The target is a JAB domain-containing protein from Bacteroidota.

Target sequence: MPATNLSITKPLWKKLIKELKKRGKGIRESGAFLLGNSLKKEVTEFICYDELDPNSLDTGIIVFDGDGYIPLWKICREKGLQVLADVHTHPGNWTGQSGPDKKHPMIAQAGHLALIVPHLATKRGQLLNNIGIHEYLGDKQWRTWETVSGKFIITDK

Starting minibinder sequence: QINAIEEVLIRIAKKLKEEAKKKGKDKDEAEELIKKVLNYLMQPPDDPIEKALKVLKEFFKFVTKD

Backbone model:
Amino acid sequence: MPATNLSITKPLWKKLIKELKKRGKGIRESGAFLLGNSLKKEVTEFICYDELDPNSLDTGIIVFDGDGYIPLWKICREKGLQVLADVHTHPGNWTGQSGPDKKHPMIAQAGHLALIVPHLATKRGQLLNNIGIHEYLGDKQWRTWETVSGKFIITDK
Amino acid sequence: QINAIEEVLIRIAKKLKEEAKKKGKDKDEAEELIKKVLNYLMQPPDDPIEKALKVLKEFFKFVTKD
């Protein structure tokens, strides 16, 4: 599918950042799947990785077991939602992708967005400033988008 | 709602992952295969059953090779 802009409301984004911070405990990475309507390109819900795989955050980096996709599938089917993006945190200000991030997309389908939030999501008022926006192209290839591109946007409502 | 065919395909994928572990197959590759099955079943609007079945055939070959 072609690349398209994806949106999230500001209240939902703020809720997401608060959850990522909380689960990160200031010392570890955290992450979530962003769910919504793939035709409208609107994120309407999220589910954090440790809600699907309780041990996924235990080592300080994210290790998500493939079995965790089963409850994710069930949620998506029951609610009529699709996975539109994923997000995870990095401890510092670098929001590029590591080798493992590039080699192991959470959703291995072209067009999927992977977002990276700096400072373990601990900065107050974190919006899109310094967010990594990475699009999966298939075959472990990626494209990085600038925040001013409009590839991923926060809307007032 | 939950599709009965999708549930069967998921059970097969989970069993193949268990067999891969028993046979000492590469864990990262097994994780990628089960992820692919689930990704096709979760995502719109192509024929997810047909695509998931293709991955399951690949998974079966991975588990049974050697």
């Amino acid at each position: 599918m072609p690349a398209t802009n994806l949106s999230i409301t500001k209240p939902l984004w703020k809720k997401l950042i608060k959850e990522l911070k909380k689960r990160g405990k200031g010392i570890r990475e955290s992450g979530a799947f962003l769910l919504g309507n793939s035709l409208k390109k609107e994120v309407t819900e999220f589910i954090c990785y440790d809600e699907l795989d309780p041990n996924s955050l235990d080592t300080g980096i994210i290790v998500f077991d493939g079995d965790g996709y089963i409850p994710l599938w069930k949620i998506c089917r029951e609610k009529g939602l699709q996975v539109l993006a994923d997000v995870h945190t990095h401890p510092g200000n670098w929001t590029g992708q590591s080798g493992p991030d590039k080699k192991h997309p959470m959703i291995a389908q072209a067009g999927h967005l992977a977002l990276i939030v700096p400072h373990l999501a601990t900065k107050r008022g974190q919006l899109l400033n310094n967010i990594g926006i990475h699009e999966y192209l298939g075959d472990k290839q990626w494209r990085t988008w600038e925040t001013v591109s409009g590839k991923f946007i926060i809307t007032d409502k | 709602q939950i599709n009965a065919i999708e549930e069967v395909l998921i059970r097969i994928a989970k069993k193949l992952k268990e067999e891969a572990k028993k046979k000492g197959k590469d864990k990262d590759e097994a994780e990628e295969l089960i992820k692919k099955v689930l990704n096709y079943l979760m995502q719109p609007p192509d024929d997810p059953i047909e695509k998931a079945l293709k991955v399951l055939k690949e998974f079966f070959k991975f588990v049974t090779k050697d």

Nothing here is measured in the lab: every structure and every effect on binding is a computed prediction.

The first design changes the binder's Q to Y at position 1 and E to R at position 32. Q1 grazes the target's R77, while E32, in helix 2, hydrogen-bonds to the target's H104. Adding these substitutions should make binding weaker, so the starting sequence remains the running best. Neither new residue holds a contact, and the lost hydrogen bond may be part of the cost.

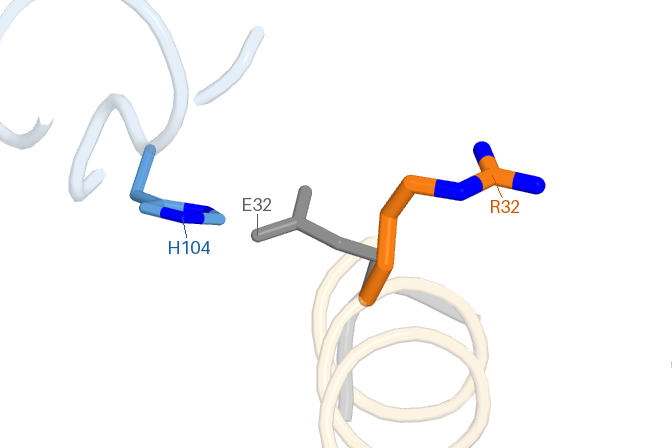
E to R at binder position 32 beside the target's H104, with the old side chain gray, the new one orange and target residues blue. The close-ups each come from a single predicted structure, whose polar contacts are dashed; the text goes by what most predictions agree on, which may be fewer bonds.

Next come I to M at position 10, L to Y at position 41 and P to Q at position 44. I10, in helix 1, rests on the target's I70 and W73, L41's backbone hydrogen-bonds to its R77, and P44 meets its Q82. This yields a binder predicted to grip far less firmly than the running best. The complex cannot be modelled reliably, so no contacts explain the loss.

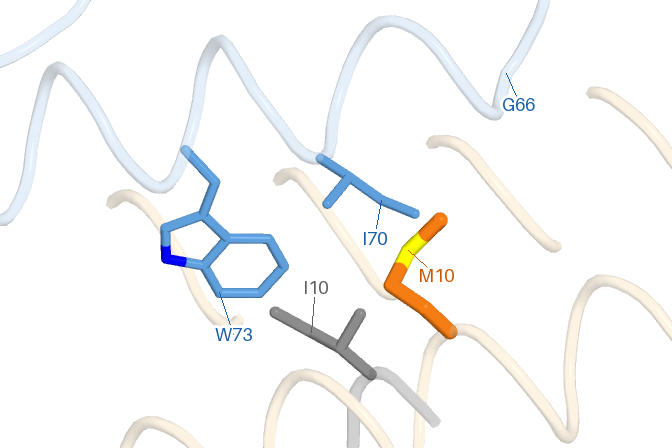
I to M at binder position 10, with the target's G66, I70 and W73.

Another design has I to V at position 10 and K to F at position 17, where the lysine forms salt bridges with the target's D65 and D67. Probably, the pair leaves the binder binding more tightly, and it becomes the running best. V10 still reaches the target's I70 and W73, and F17 lies across its D65, G66 and D67. The binder's K21 now pairs with D65, though L41 loses its hydrogen bond. Glycine's lack of a side chain may leave a flat bed for the ring, but the valine could also contribute.

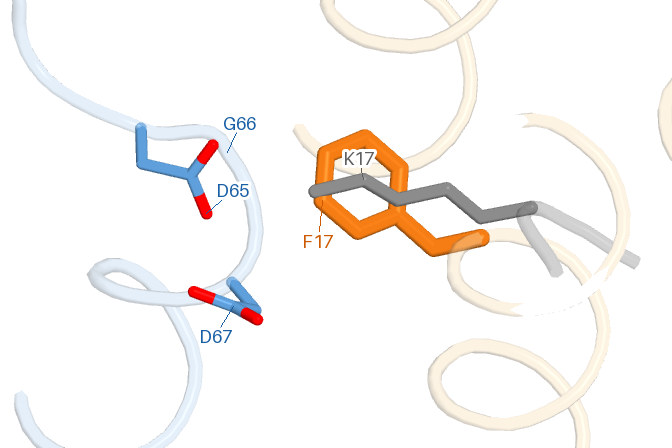
K to F at binder position 17, with the target's D65, G66 and D67.

E to N at position 31 alters a helix 2 residue that hydrogen-bonds to the backbone of the target's G66 and sits against its D65. If we introduce it, we expect tighter binding, and it is carried forward. N31 keeps the hydrogen bond and nestles against G66. A neutral amide likely does the same job without pressing one negative charge against another.

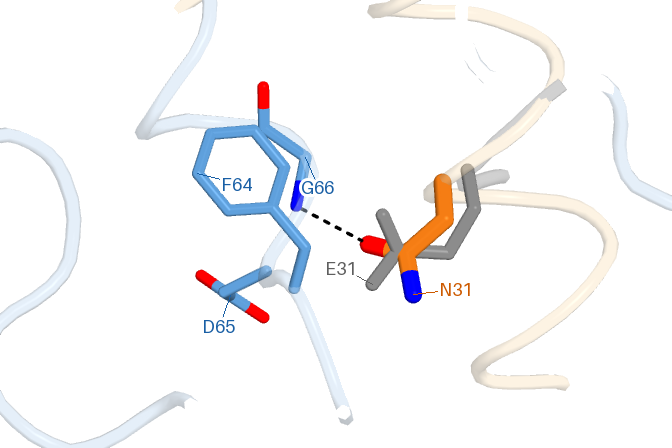
E to N at binder position 31, with the target's F64, D65 and G66.

The next design combines E to V at position 6, F to D at position 17 and P to H at position 44. E6, in helix 1, hydrogen-bonds to the target's W73 and forms a salt bridge with its R77. F17 covers the target's D65 to D67, and P44 touches its Q82. Adding these should make binding much weaker. No dependable pose emerges, but losing a salt bridge and placing an acid among the target's aspartates are both plausible costs.

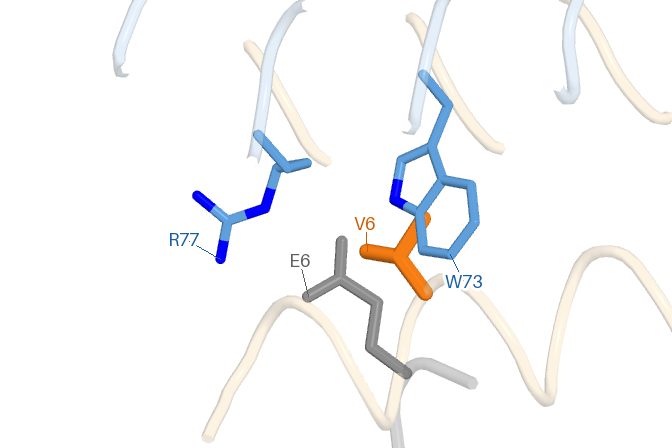
E to V at binder position 6, overlaid on the earlier design's pose, with the target's W73 and R77.

Now come N to M at position 39, K to E at position 54 and D to N at position 66. Of these binder residues, only N39 in helix 2 contacts the target, at I107. The set yields a binder predicted to grip more firmly, the new running best. M39 stretches along the target's I107, A108 and Q109, while the other new residues make no lasting contact. Broader nonpolar coverage is a likely reason, though the charge changes may also matter.

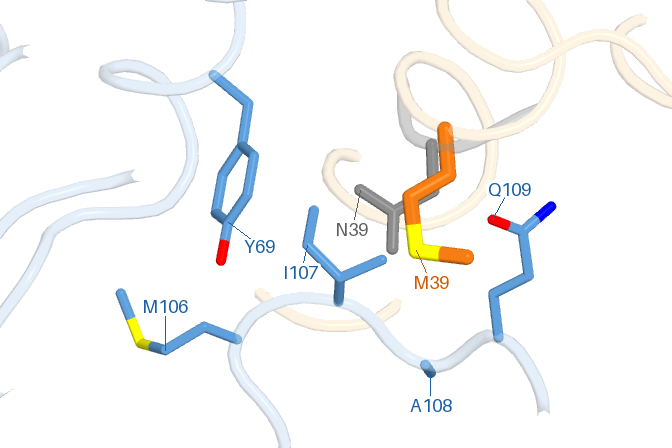
N to M at binder position 39, with the target's Y69, M106, I107, A108 and Q109.

E to Q at position 6 is paired with F to K at position 17, replacing the partner of the target's W73 and R77 and the ring over its G66. Probably, this leaves the binder binding far less tightly. K17 regains its salt bridges, and Q6 hydrogen-bonds to W73 but cannot pair with R77's charge. The binder's E7 takes over that pairing, yet its Q1 and I2 lose their hold, suggesting that E6 helps seat the N-terminus.

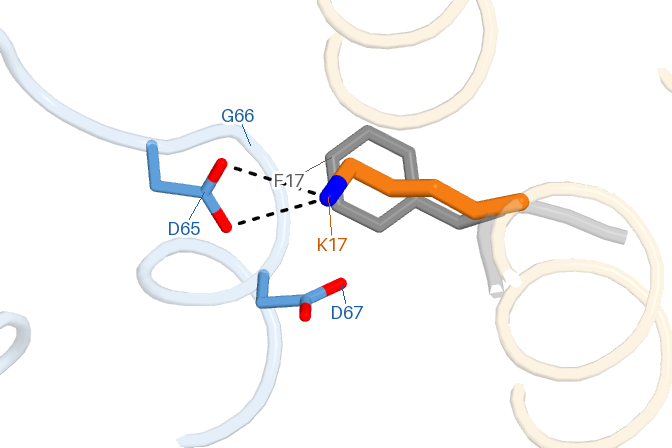
F to K at binder position 17, with the target's D65, G66 and D67.

Another design has F to H at position 17, over the target's D65 to D67, and E to Y at position 32, which now only brushes the target's H104. If we introduce them, we expect steady binding, and the running best stands. H17 lies on the target's G66 and hydrogen-bonds to its D67, while Y32 finds no partner. A polar ring seems able to stand in for phenylalanine.

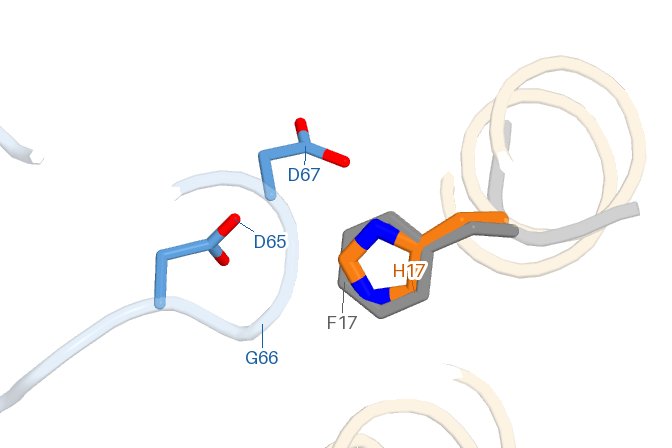
F to H at binder position 17, with the target's D65, G66 and D67.

K to E at position 21 comes with K to V at position 35. K21 pairs with the target's D65 and D67, while K35, in helix 2, leans on its Y69 and hydrogen-bonds to its P105 backbone. Adding these should make binding weaker. E21 makes no contact, though the binder's K27 picks up D65. V35 still touches Y69 but has no side-chain donor for P105, a possible cause of the drop.

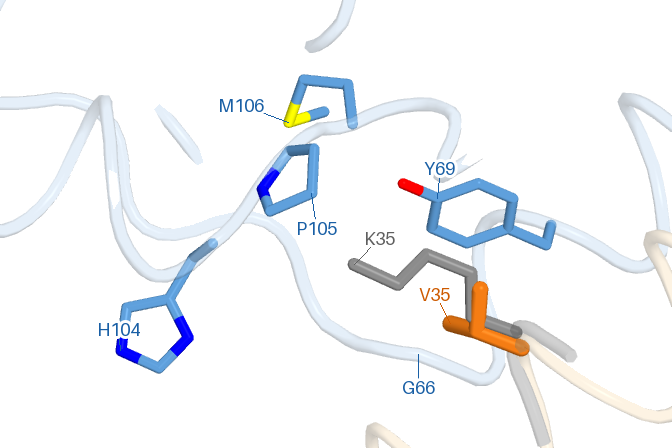
K to V at binder position 35, with the target's G66, Y69, H104, P105 and M106.

Next are E to P at position 6, which faces the target's W73 and R77, and K to F at position 14, which rests on its I70. They yield a binder predicted to grip far less firmly. F14 still meets I70, but P6 only skims W73, and the binder's Q1 and I2 come away again. Proline lacks the charge for R77 and may also distort helix 1.

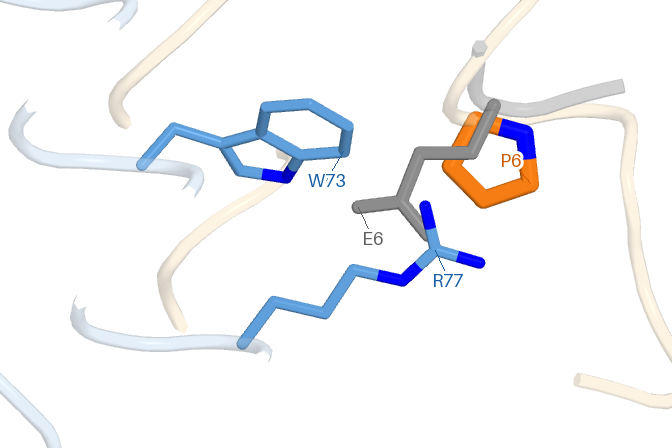
E to P at binder position 6, with the target's W73 and R77.

V to I at position 10 restores the starting residue against the target's I70 and W73, while K to N at position 21 replaces a partner of its D65 and D67. Probably, this leaves the binder binding less tightly. I10 touches the same residues as valine, and N21 touches nothing consistently. Either the lost salt bridges or the extra bulk at position 10 could be responsible.

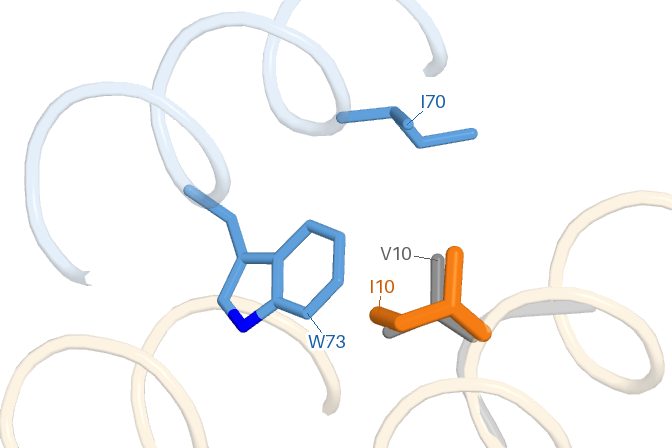
V to I at binder position 10, with the target's I70 and W73.

E to Q at position 18 changes a helix 1 residue with no lasting target contact. If we introduce it, we expect steady binding, so it is not kept. Q18 also stays clear of the target, which likely explains why the charge matters so little.

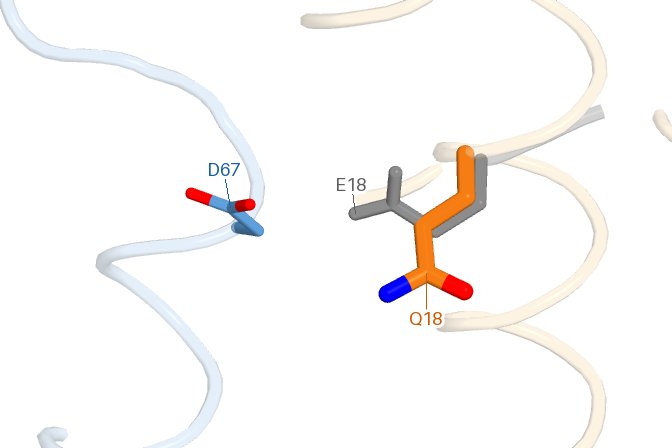
E to Q at binder position 18, with the target's D67.

The next design has E to V at position 6, facing the target's W73 and R77, and M to V at position 39, along its I107 to Q109. Adding these should make binding much weaker. V6 touches only W73, and the binder's N-terminal contacts vanish even though its E7 pairs with R77. The shorter V39 misses the target's A108. Both substitutions may cost something.

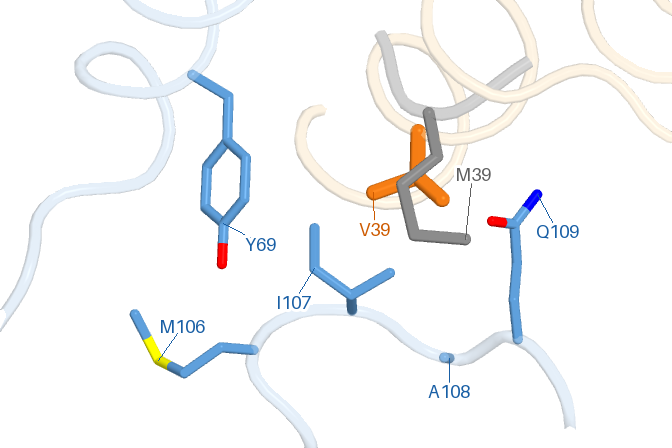
M to V at binder position 39, with the target's Y69, M106, I107, A108 and Q109.

I to L at position 34 accompanies K to Q at position 35. I34, in helix 2, sits against the target's G66, D67 and I70, and K35 engages its Y69 and P105. The pair yields a binder predicted to grip less firmly. L34 keeps only G66, while Q35 stays on Y69 but turns toward the target's I107 and A108 backbone. The binder gains contacts at E32 and M39 and loses others at Q1, V10 and F17, suggesting a shift into a poorer fit.

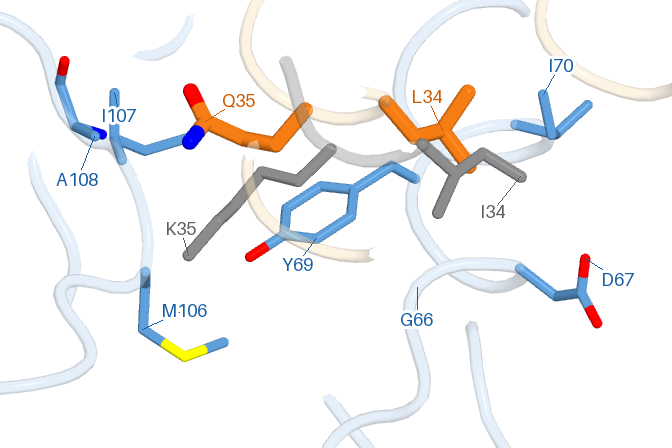
K to Q at binder position 35 and I to L at position 34, with the target's G66, D67, Y69, I70, M106, I107 and A108.

I to N at position 34 alone replaces the side chain against the target's G66, D67 and I70. Probably, it leaves the binder binding far less tightly. N34 hydrogen-bonds to the G66 backbone but gives up isoleucine's close packing, and the binder's N31 no longer nestles against G66. A polar bond seems a poor trade for nonpolar bulk here.

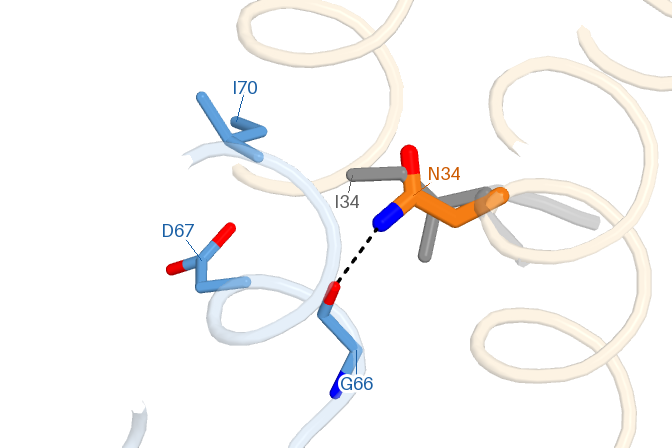
I to N at binder position 34, with the target's G66, D67 and I70.

P to V at position 45 and D to E at position 47 alter the loop after helix 2, where neither residue holds a target contact. If we introduce them, we expect tighter binding, and both join the running best. V45 grazes the target's Q109, and the binder's P44 replaces its Q43 against the target's Q82. These small shifts hardly explain the gain, though the loop may settle more comfortably.

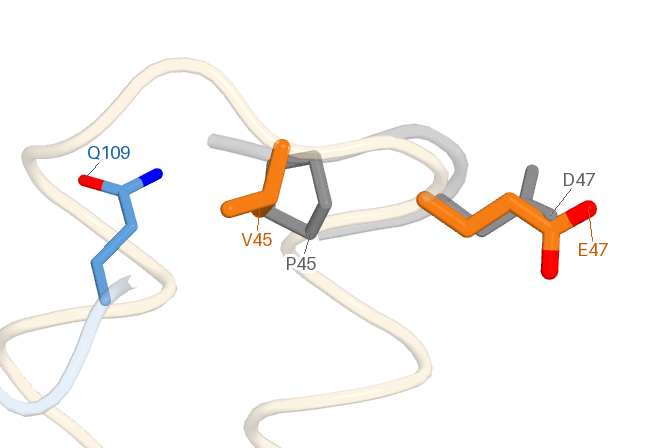
P to V at binder position 45 and D to E at position 47, with the target's Q109.

E to R at position 6 reverses the charge that pairs with the target's R77. Adding it should make binding much weaker. R6 puts positive charge beside R77, and the binder's Q1 and I2 lose contacts even as its E7 forms a replacement salt bridge. This lone substitution shows that position 6 matters in itself. Since neutral replacements also appear only in much poorer designs, losing the acid is the likely common cause.

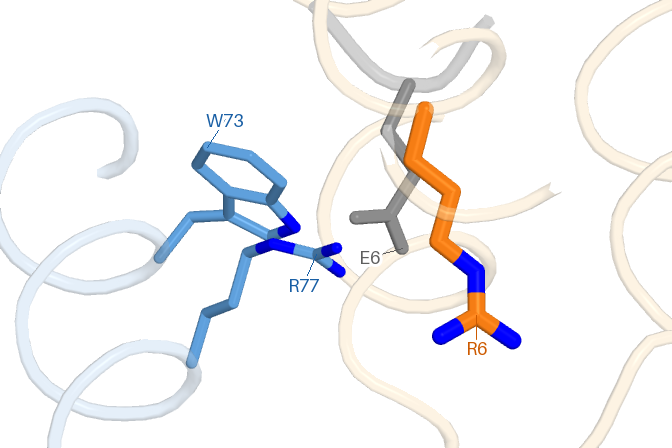
E to R at binder position 6, with the target's W73 and R77.

K to E at position 21, opposite the target's D65 and D67, returns with V to I at position 45, at the edge of its Q109. This yields a binder predicted to grip about as firmly, and the running best stands. I45 remains marginal, E21 makes no contact, and the binder's K27 again pairs with D65. That backup may make K21 dispensable, hinting that the earlier losses involving it owe more to positions 35 and 10.

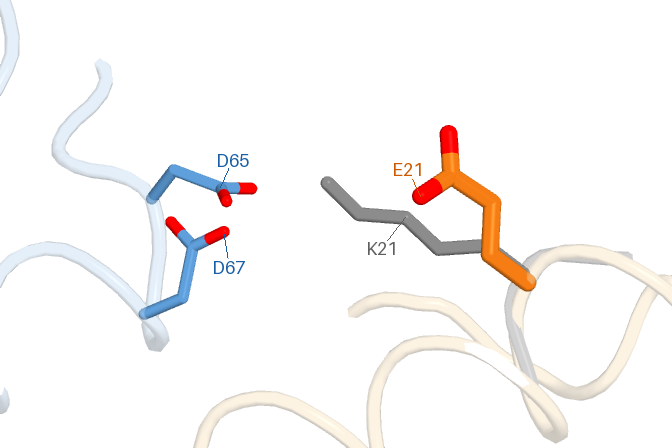
K to E at binder position 21, with the target's D65 and D67.

E to Q at position 7 changes a helix 1 residue that lightly touches the target's W73. Probably, it leaves the binder binding just as tightly, and it is not kept. Q7 makes the same glancing contact, and its charge seems unnecessary while E6 serves the target's R77.

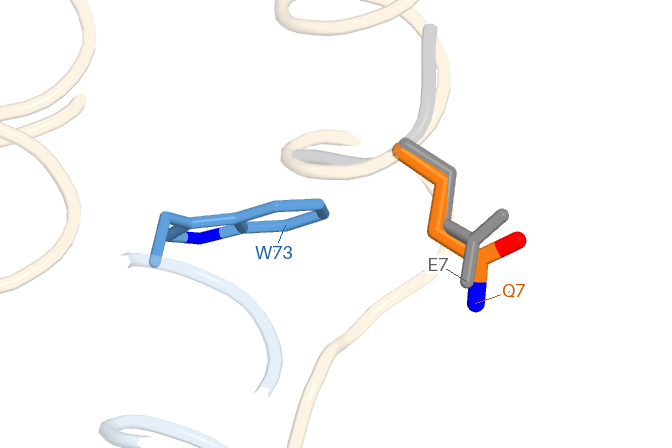
E to Q at binder position 7, with the target's W73.

The best design overall is predicted to bind far more tightly than the start, with a confidently modelled interface. It carries V10, F17, N31, M39, V45, E47, E54 and N66.

Final sequence: QINAIEEVLVRIAKKLFEEAKKKGKDKDEANELIKKVLMYLMQPVDEPIEKALEVLKEFFKFVTKN

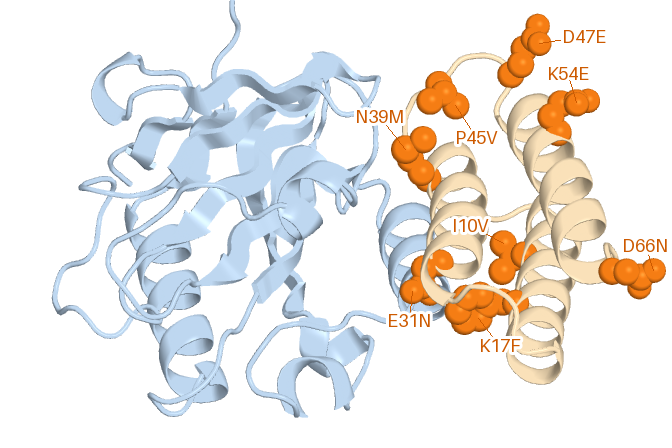
The whole final complex, with the target pale blue, the binder pale orange and side chains that differ from the start as orange spheres.

Against this target, the predictions favor glutamate at binder position 6, pairing with the target's R77 and apparently keeping the N-terminus seated. The target's Y69, I70, L72 and W73 take nonpolar side chains, supplied by the binder's I2, V10, L38 and M42, although only position 10 among these is varied. Around the target's D65, G66 and D67, the favored binder residues are a ring at 17, a neutral amide at 31 and isoleucine at 34.

With less certainty, since they are only tested alongside other substitutions, the predictions favor lysine at 35 for the target's Y69 and P105 backbone, methionine at 39 along its I107 to Q109, and the V45 and E47 loop. The binder's charges at 7 and 18, and perhaps 21, appear optional. The modelled results argue against removing or reversing the charge at 6, putting an acid at 31 beside the target's D65, or making position 34 polar.